# Designing a minibinder for NADH-quinone oxidoreductase

The target is NADH-quinone oxidoreductase from Bacillota, possibly a single domain of it.

Target sequence: MNEERIVNGELTSSPETLLQDMRALRDQAEFAFNRLLDVTAVDRGDAFELLYRLNSWTTNRDLVVRLRVPMTEPRLPSVSGLWAAALFGEREVQDMFGIEFMGHPDPRPLLVLEEGFGFFPLRKSYQLPGRPGQSNRR

Starting binder: MSIRELLEQGKDVFTEEEREELRKKMEEYERKYGKIDLDKPFMFPLLRRKGGEIVVLVVRRDPDGRIIFRKYINN

A model of the two together, with the target as the first chain:
């Protein structure tokens, strides 16, 4: 990992290099990103874009790591082995988008508790099963 | 801490209506499955339809102790 890969506080990674990049960002002394603040995703139509917000209290730096995962193969390595803060964030992303985090120690779906809503409600292709009436009261 | 006190911390993310809806669903969950320990890690989503949009509300406490309030809108 070298500083030249960071442009305007952002680093572009890939599913294939994610763990290598993230280990270097956490473990190399000049980076020392010891905190994961957030894991989020966006459906871009042909791919999911994953965003990881990292922070180092040692170097007082913030970093956004971005990568794209093809819609046809929506999987990437879990970073929960590097930061425990990823445990729930990755499960949230998994439930919302259907993105698999390989090696996650507890991939149980906890976010979607209501029956009948189907899977992956934040995909652009998602539709609710049936259409409810126009009533705002149940 | 109570569910109502928890959700008040999210007033910059959730509307009053959304917080009331979350509170009702969380309390319903507690009646069926037992009390949620809000001082330990937990995750609670609520999926709803509003005006032709799909809205997802999430409240959770991460293992590092931070409380996260998140709203997703998919239209």
């Amino acid at each position: 990992m070298n500083e030249e890969r960071i442009v305007n506080g952002e680093l572009t990674s890939s599913p294939e290099t994610l763990l290598q990049d993230m280990r270097a960002l956490r473990d190399q002394a000049e980076f020392a990103f010891n905190r994961l603040l957030d894991v989020t995703a966006v459906d871009r139509g042909d791919a999911f874009e994953l965003l990881y917000r990292l922070n180092s209290w040692t170097t007082n730096r913030d970093l956004v790591v971005r990568l794209r995962v093809p819609m046809t193969e929506p999987r990437l390595p879990s970073v929960s082995g590097l930061w425990a803060a990823a445990l729930f964030g990755e499960r949230e992303v998994q439930d919302m988008f259907g993105i698999e985090f390989m090696g996650h120690p507890d991939p149980r779906p906890l976010l979607v508790l209501e029956e009948g809503f189907g899977f992956f409600p934040l995909r652009k292709s998602y539709q609710l099963p049936g259409r409810p009436g126009q009533s705002n009261r149940r | 801490m109570s569910i109502r006190e928890l959700l008040e911390q999210g007033k910059d993310v959730f509307t009053e209506e959304e917080r009331e809806e979350l509170r009702k669903k969380m309390e319903e969950y507690e009646r069926k499955y037992g009390k949620i320990d809000l001082d330990k890690p937990f995750m609670f989503p609520l999926l709803r339809r509003k005006g032709g949009e799909i809205v997802v509300l999430v409240v959770r406490r991460d293992p590092d102790g931070r409380i996260i309030f998140r709203k997703y809108i998919n239209n």

Every structure and binding effect described here is computed rather than measured.

## 1. Positions 29, 70 and 74

This variant swaps tyrosine 29 to tryptophan, arginine 70 to serine and asparagine 74 to glutamate. Tyr29 packs against target Leu113, Arg70 forms salt bridges with target Asp38 and Glu92, and Asn74 touches target Leu122 and hydrogen-bonds to Pro121's backbone. Is predicted binding tighter, looser or the same?

Result: Much looser, so the start remains the running best. No reliable bound structure emerges. Losing the salt bridges is a plausible cause, but the swaps cannot be separated.

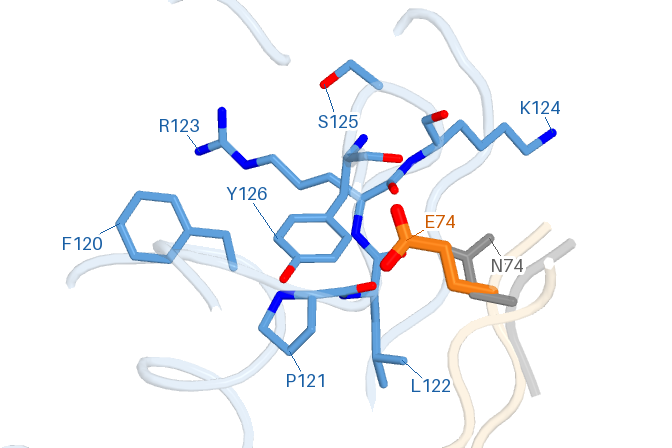
Asparagine 74 to glutamate, overlaid on the earlier pose near target Pro121, Leu122 and Arg123, with the old side chain gray, the new one orange and target residues blue. The close-ups each come from a single predicted structure, whose polar contacts are dashed; a bond that most other predictions lack is treated as absent in the text.

## 2. Positions 26, 52 and 54

Take methionine 26 to isoleucine, glycine 52 to asparagine and isoleucine 54 to leucine. Only Ile54, on the second strand, has a steady partner, target Tyr126. Do these swaps favour or disfavour predicted binding?

Result: They favour it, and this becomes the running best. The binder shifts, and Leu54 meets target Phe117, Pro121, Tyr126 and Leu128. Asn52 grazes target Arg137, Ile26 stays clear, and binder Arg49 gains a hydrogen bond to target Pro129's backbone. Leucine's shape may suit this hydrophobic patch, though its share is not isolated.

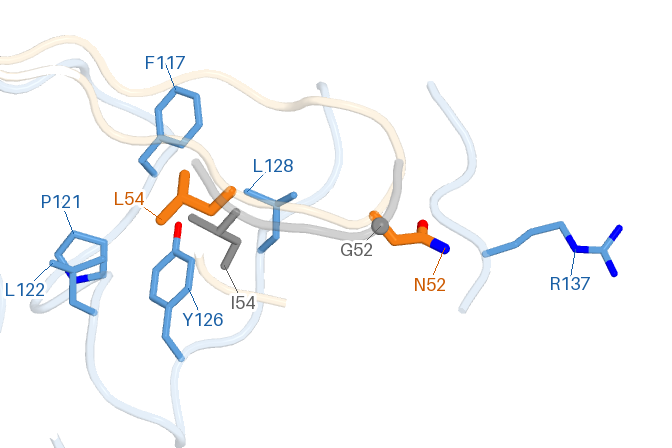
Isoleucine 54 to leucine and glycine 52 to asparagine, with target Phe117, Pro121, Tyr126, Leu128 and Arg137.

## 3. Positions 13, 23 and 47

Consider valine 13 to leucine, arginine 23 to glutamate and leucine 47 to valine. The first two are helix residues without steady target contact; Leu47, on the first strand, rests on target Phe117 and Pro121. Going by the prediction, would I regret ordering this?

Result: Probably; predicted binding worsens, and the swaps are dropped. Val47 touches target Leu113 and Phe117 but loses Pro121, and binder Met43 leaves target Arg91. Valine may be too short, although the helix swaps, still out of contact, could contribute.

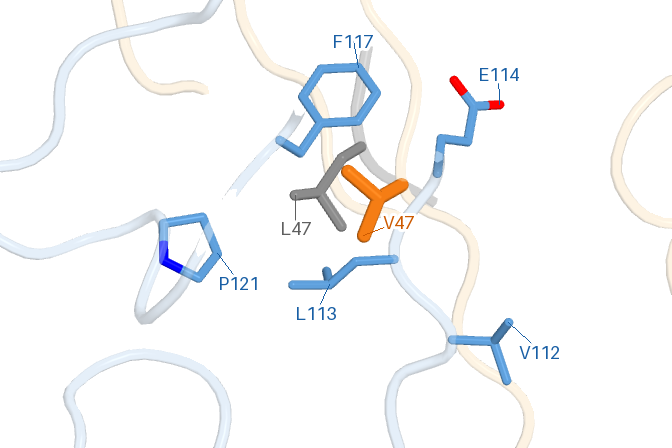
Leucine 47 to valine, with target Leu113, Phe117 and Pro121.

## 4. Positions 54, 61 and 64

Here we swap leucine 54 to alanine, arginine 61 to proline and aspartate 64 to glycine. Leu54 covers the target's Phe117–Leu128 patch, while Arg61 and Asp64 only brush target Phe88 and Ala85, respectively. What is the verdict on modelled binding: tighter, looser or the same?

Result: Much looser; the running best stands. None of the new residues holds a contact, and the binder moves, its Met43 trading target Phe88 and Arg91 for Asp95 and Met96. Alanine probably leaves the patch unfilled, while proline and glycine may disturb the neighbouring turn.

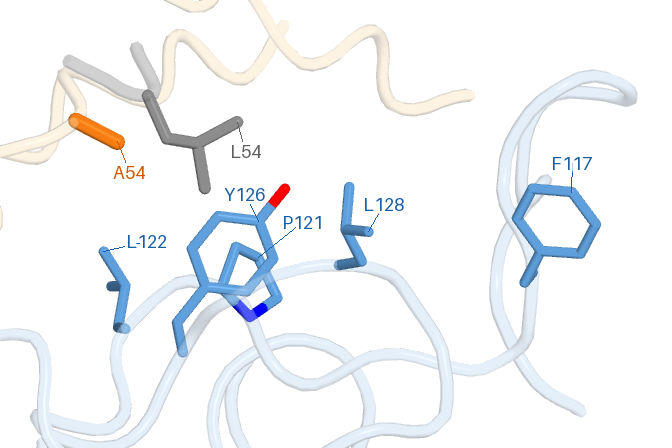
Leucine 54 to alanine, with target Phe117, Pro121, Tyr126 and Leu128.

## 5. Positions 49, 68 and 74

This variant has arginine 49 to tyrosine, isoleucine 68 to leucine and asparagine 74 to valine. Arg49 lies against target Leu128 and bonds to Pro129's backbone, Asn74 bonds to target Pro121's backbone, and Ile68 has no steady partner. Is binding predicted to gain or suffer?

Result: It suffers, and nothing is kept. Tyr49 only skims target Phe119, Tyr126 and Leu128. Val74 packs against target Pro121 and Tyr126, Leu68 stays clear, and binder Leu54 loses target Phe117. A rigid ring at 49 may fit less well than a flexible, positive side chain.

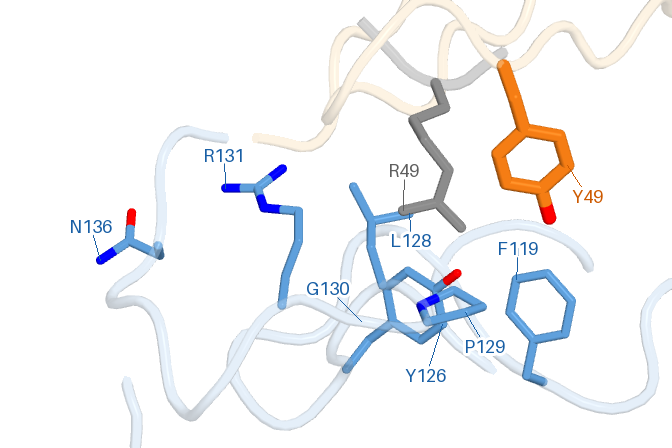
Arginine 49 to tyrosine, with target Phe119, Tyr126, Leu128 and Pro129.

## 6. Positions 23, 66 and 70

Try arginine 23 to glutamate, arginine 66 to aspartate and arginine 70 to lysine. Arg23 has no steady partner. On the third strand, Arg66 hydrogen-bonds to the backbone of target Leu36 and Leu37, and Arg70 pairs with target Asp38 and Glu92. Would the prediction make me regret this order?

Result: Probably; binding is predicted to weaken, so the running best stays. Lys70 keeps both salt bridges and adds a bond to target Val39's backbone, but Asp66 loses contact. Aspartate cannot donate arginine's hydrogen bonds, which may explain the decline. Glu23, still out of contact, also appeared in variant 3 and cannot be cleared.

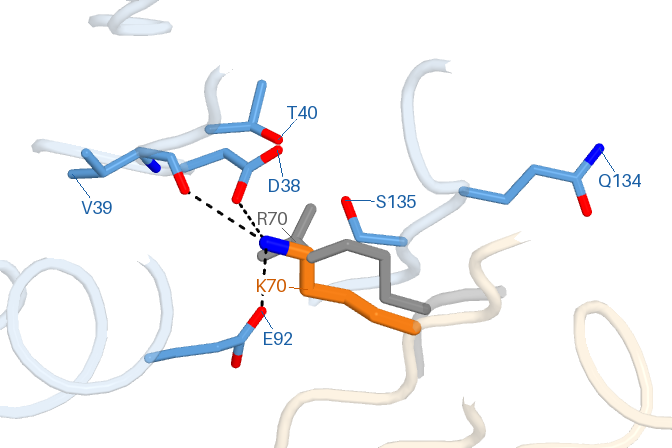
Arginine 70 to lysine, with target Asp38, Val39 and Glu92.

## 7. Position 53

The swap is glutamate 53 to lysine, at a second-strand residue that grazes target Leu128. Is computed binding tighter, looser or the same?

Result: About the same, and the swap is not adopted. Lys53 also grazes Leu128, and binder Arg49 gains a bond to target Gly116's backbone. Neither side chain has a charged partner, which may be why the reversal matters little here.

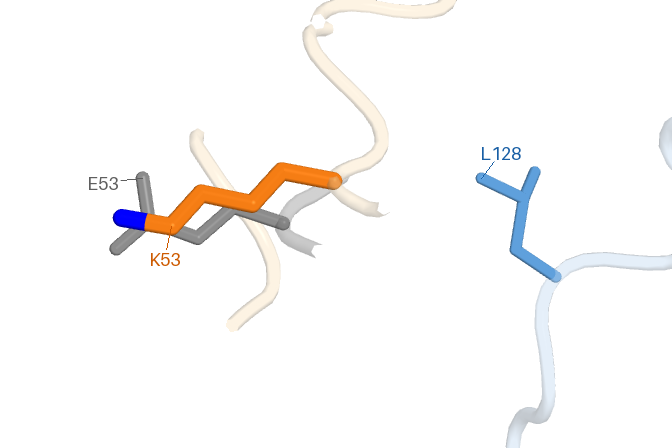
Glutamate 53 to lysine, beside target Leu128.

## 8. Position 47

Take leucine 47 to asparagine, replacing the side chain that lies on target Phe117 and Pro121. Does this favour or disfavour modelled binding?

Result: It disfavours it, and Leu47 stays. Asn47 makes no steady contact, and binder Met43, Pro45 and Leu54 lose target Arg91, Leu110 and Leu128, respectively. Together with the valine variant, this suggests the site needs both hydrophobicity and reach.

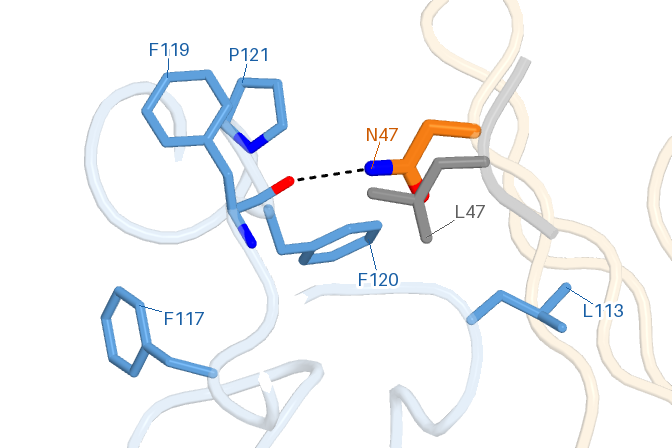
Leucine 47 to asparagine, with target Leu113, Phe117 and Pro121.

## 9. Positions 13, 45 and 49

Consider valine 13 to leucine, proline 45 to arginine and arginine 49 to lysine. Val13 has no steady partner, first-strand Pro45 touches target Leu110, and Arg49 engages target Leu128 and Pro129. Is this an order I would regret, as predicted?

Result: No, predicted binding improves, giving a new running best. Arg45 forms salt bridges with target Asp95 and Glu114, packs against Met96, Leu110 and Val112, and bonds to Gly118's backbone. Its own backbone pairs with target Leu111 and Leu113, helped presumably by the amide hydrogen that proline lacks. Binder Lys25 and Ile26 also reach target Leu113.

Arg45 is the likeliest cause, though it is not tested alone: Leu13 stays out of contact, and Lys49 sits near a like charge, target Arg131.

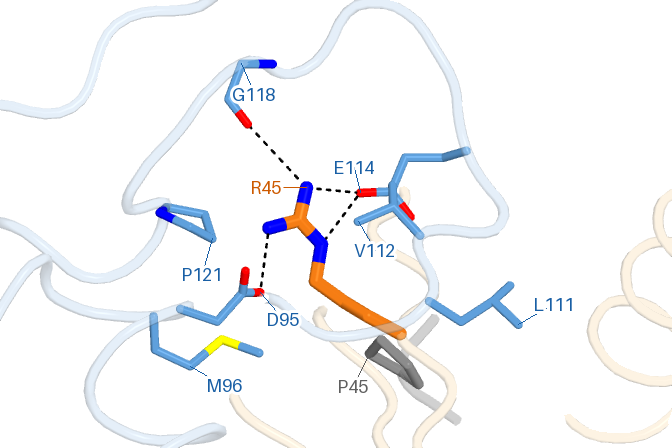
Proline 45 to arginine, with target Asp95, Met96, Leu111, Val112 and Glu114.

## 10. Position 53

We try glutamate 53 to lysine on the current running best, where Glu53 has no steady target contact. Is the forecast tighter, looser or unchanged binding?

Result: Tighter, and Lys53 is carried forward. It only brushes target Leu128, but binder Lys49 gains target Phe117 and a bond to Pro129's backbone, and Leu54 regains target Leu128. Binder Val56 and Tyr72 lose some packing. Since this swap was neutral in variant 7, its benefit seems indirect and dependent on the surrounding sequence.

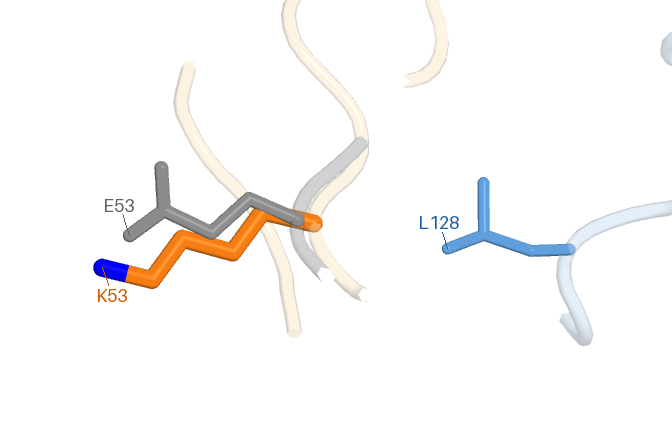
Glutamate 53 to lysine, near target Leu128.

## 11. Position 7

The swap is leucine 7 to isoleucine, at a first-helix position with no steady target contact. Does the prediction favour it or disfavour it?

Result: Neither, it seems, and Leu7 stays. Ile7 makes no contact either; a similar side chain away from the interface probably changes little.

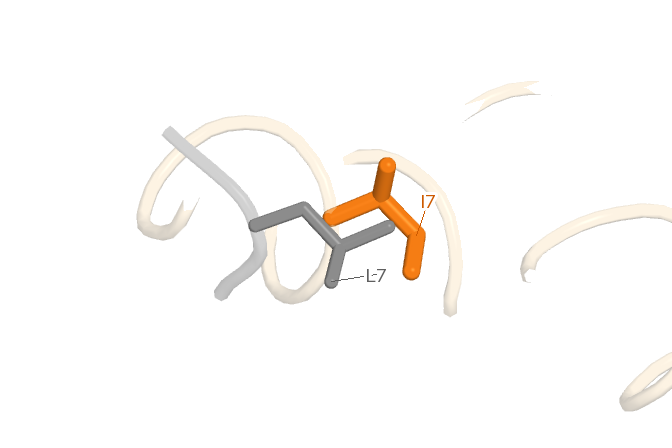
Leucine 7 to isoleucine, with no target residue close enough to draw.

## 12. Position 25

Try lysine 25 to methionine, where the second helix leans on target Leu113. Would I regret ordering it, judging by computed binding?

Result: Not really; predicted binding is about the same, and Lys25 stays. Met25 also packs against Leu113, suggesting that this contact uses a long, flexible chain and does not need the charge.

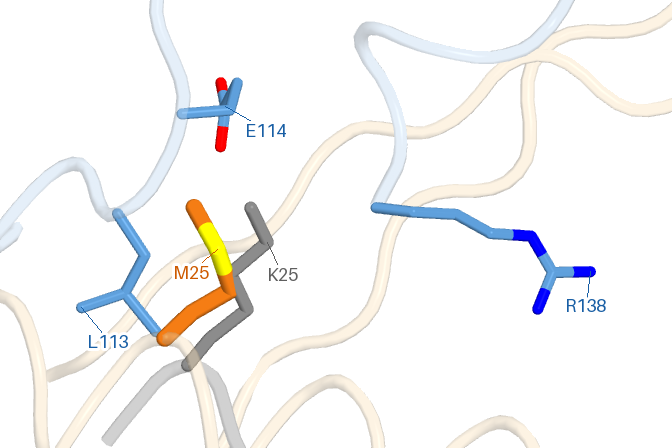
Lysine 25 to methionine, with target Leu113 and Glu114.

## 13. Position 61

Here we swap arginine 61 to lysine, at a second-strand residue that only skims target Phe88. Is predicted binding tighter, looser or the same?

Result: About the same; the running best is unchanged. Lys61 keeps the charge and the glancing contact, so the target probably senses little difference.

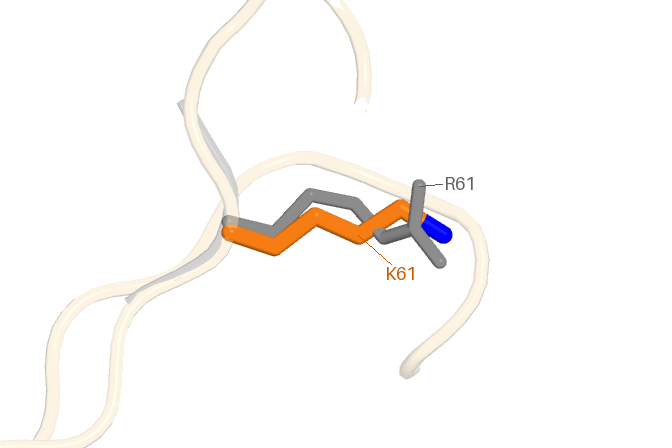
Arginine 61 to lysine, with no target residue near enough to show.

## 14. Position 74

Take asparagine 74 to proline, in the binder's tail, where Asn74 hydrogen-bonds to target Pro121's backbone. Does this favour or disfavour computed binding?

Result: It favours it, and this becomes the running best. Pro74 gives up the bond and packs against target Leu122, while binder Arg70 loses its packing on target Glu92 but keeps the salt bridge. Proline's ring may steady the tail. Hydrophobicity alone may not suffice, since valine here belonged to a variant predicted to be weaker.

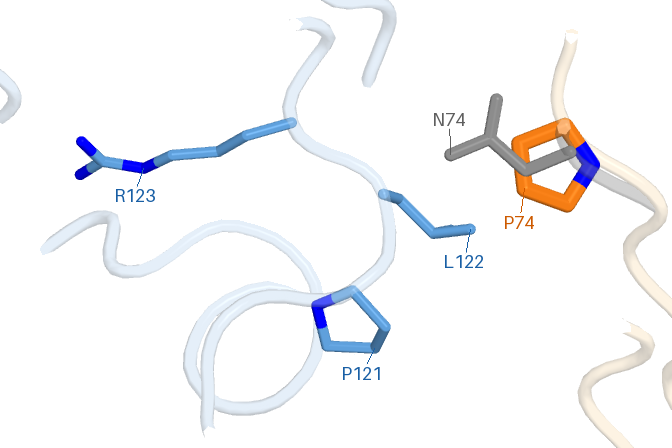
Asparagine 74 to proline, with target Pro121, Leu122 and Arg123.

## 15. Positions 41, 45 and 72

Consider proline 41 to methionine, arginine 45 to methionine and tyrosine 72 to asparagine. Pro41 rests on target Phe88, Arg45 links target Asp95 and Glu114, and Tyr72 bonds to target Glu92 while touching Leu122. Would the prediction leave me regretting this order?

Result: Very probably; predicted binding is far worse, and the swaps are dropped. The binder finds no dependable placement. Methionine cannot replace Arg45's salt bridges, and asparagine lacks tyrosine's reach, but any of the swaps could be responsible.

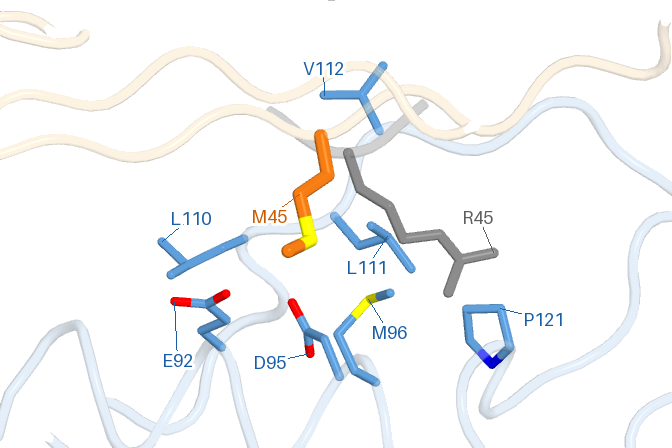
Arginine 45 to methionine, with target Glu92, Asp95, Met96 and Leu110.

## 16. Position 29

The swap is tyrosine 29 to alanine, on the second helix, where the ring lies against target Leu111 and Leu113. Is modelled binding tighter, looser or the same?

Result: Looser, so Tyr29 stays. Ala29 hardly reaches either leucine, suggesting that the ring supplies useful packing. More bulk is not necessarily better, as tryptophan was part of variant 1.

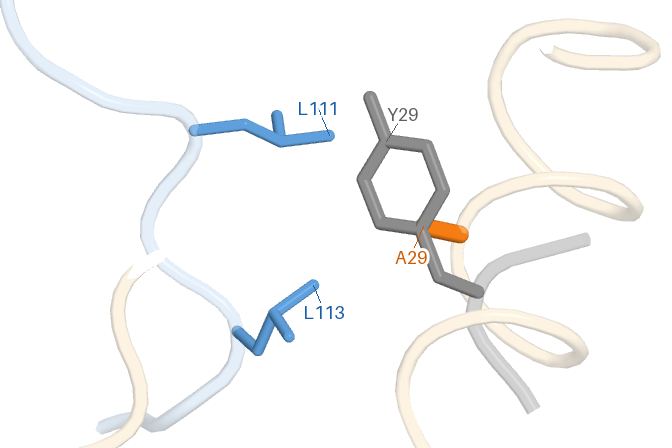
Tyrosine 29 to alanine, with target Leu111 and Leu113.

## What this target wants

The overall best is variant 14, with a confidently modelled interface and far better predicted binding than the start. It carries Leu13, Ile26, Arg45, Lys49, Asn52, Lys53, Leu54 and Pro74.

Final binder: MSIRELLEQGKDLFTEEEREELRKKIEEYERKYGKIDLDKPFMFRLLRKKGNKLVVLVVRRDPDGRIIFRKYIPN

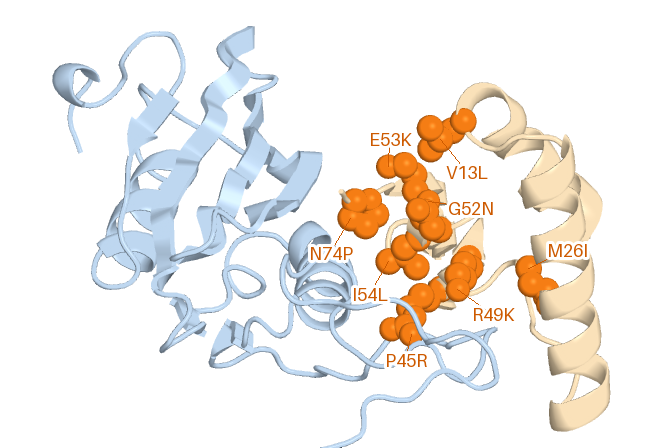
The final complex, with the target pale blue, the binder pale orange and side chains that differ from the start as orange spheres.

The predictions favour a binder strand whose backbone, at Met43 and Arg45, pairs with target Leu111 and Leu113. The target's acidic residues suit long, positive side chains: binder Arg45 for Asp95 and Glu114, and Arg70 for Asp38 and Glu92. Binder Arg60 and Tyr72 also engage Glu92.

Around that core, the predictions favour hydrophobic packing: binder Leu47 and Leu54 on the target's Phe117 and Pro121 patch, Tyr29 on Leu111 and Leu113, Pro41 and Met43 on Phe88, and Pro74 on Leu122. Lys53 helps only in the later design, and the swaps tried at 7, 25 and 61 matter little.

Single swaps argue against asparagine at 47 and alanine at 29. Combined swaps, less conclusively, argue against shrinking 47, 54 or 72, placing a ring at 49, and removing the positive charge at 45, 66 or 70.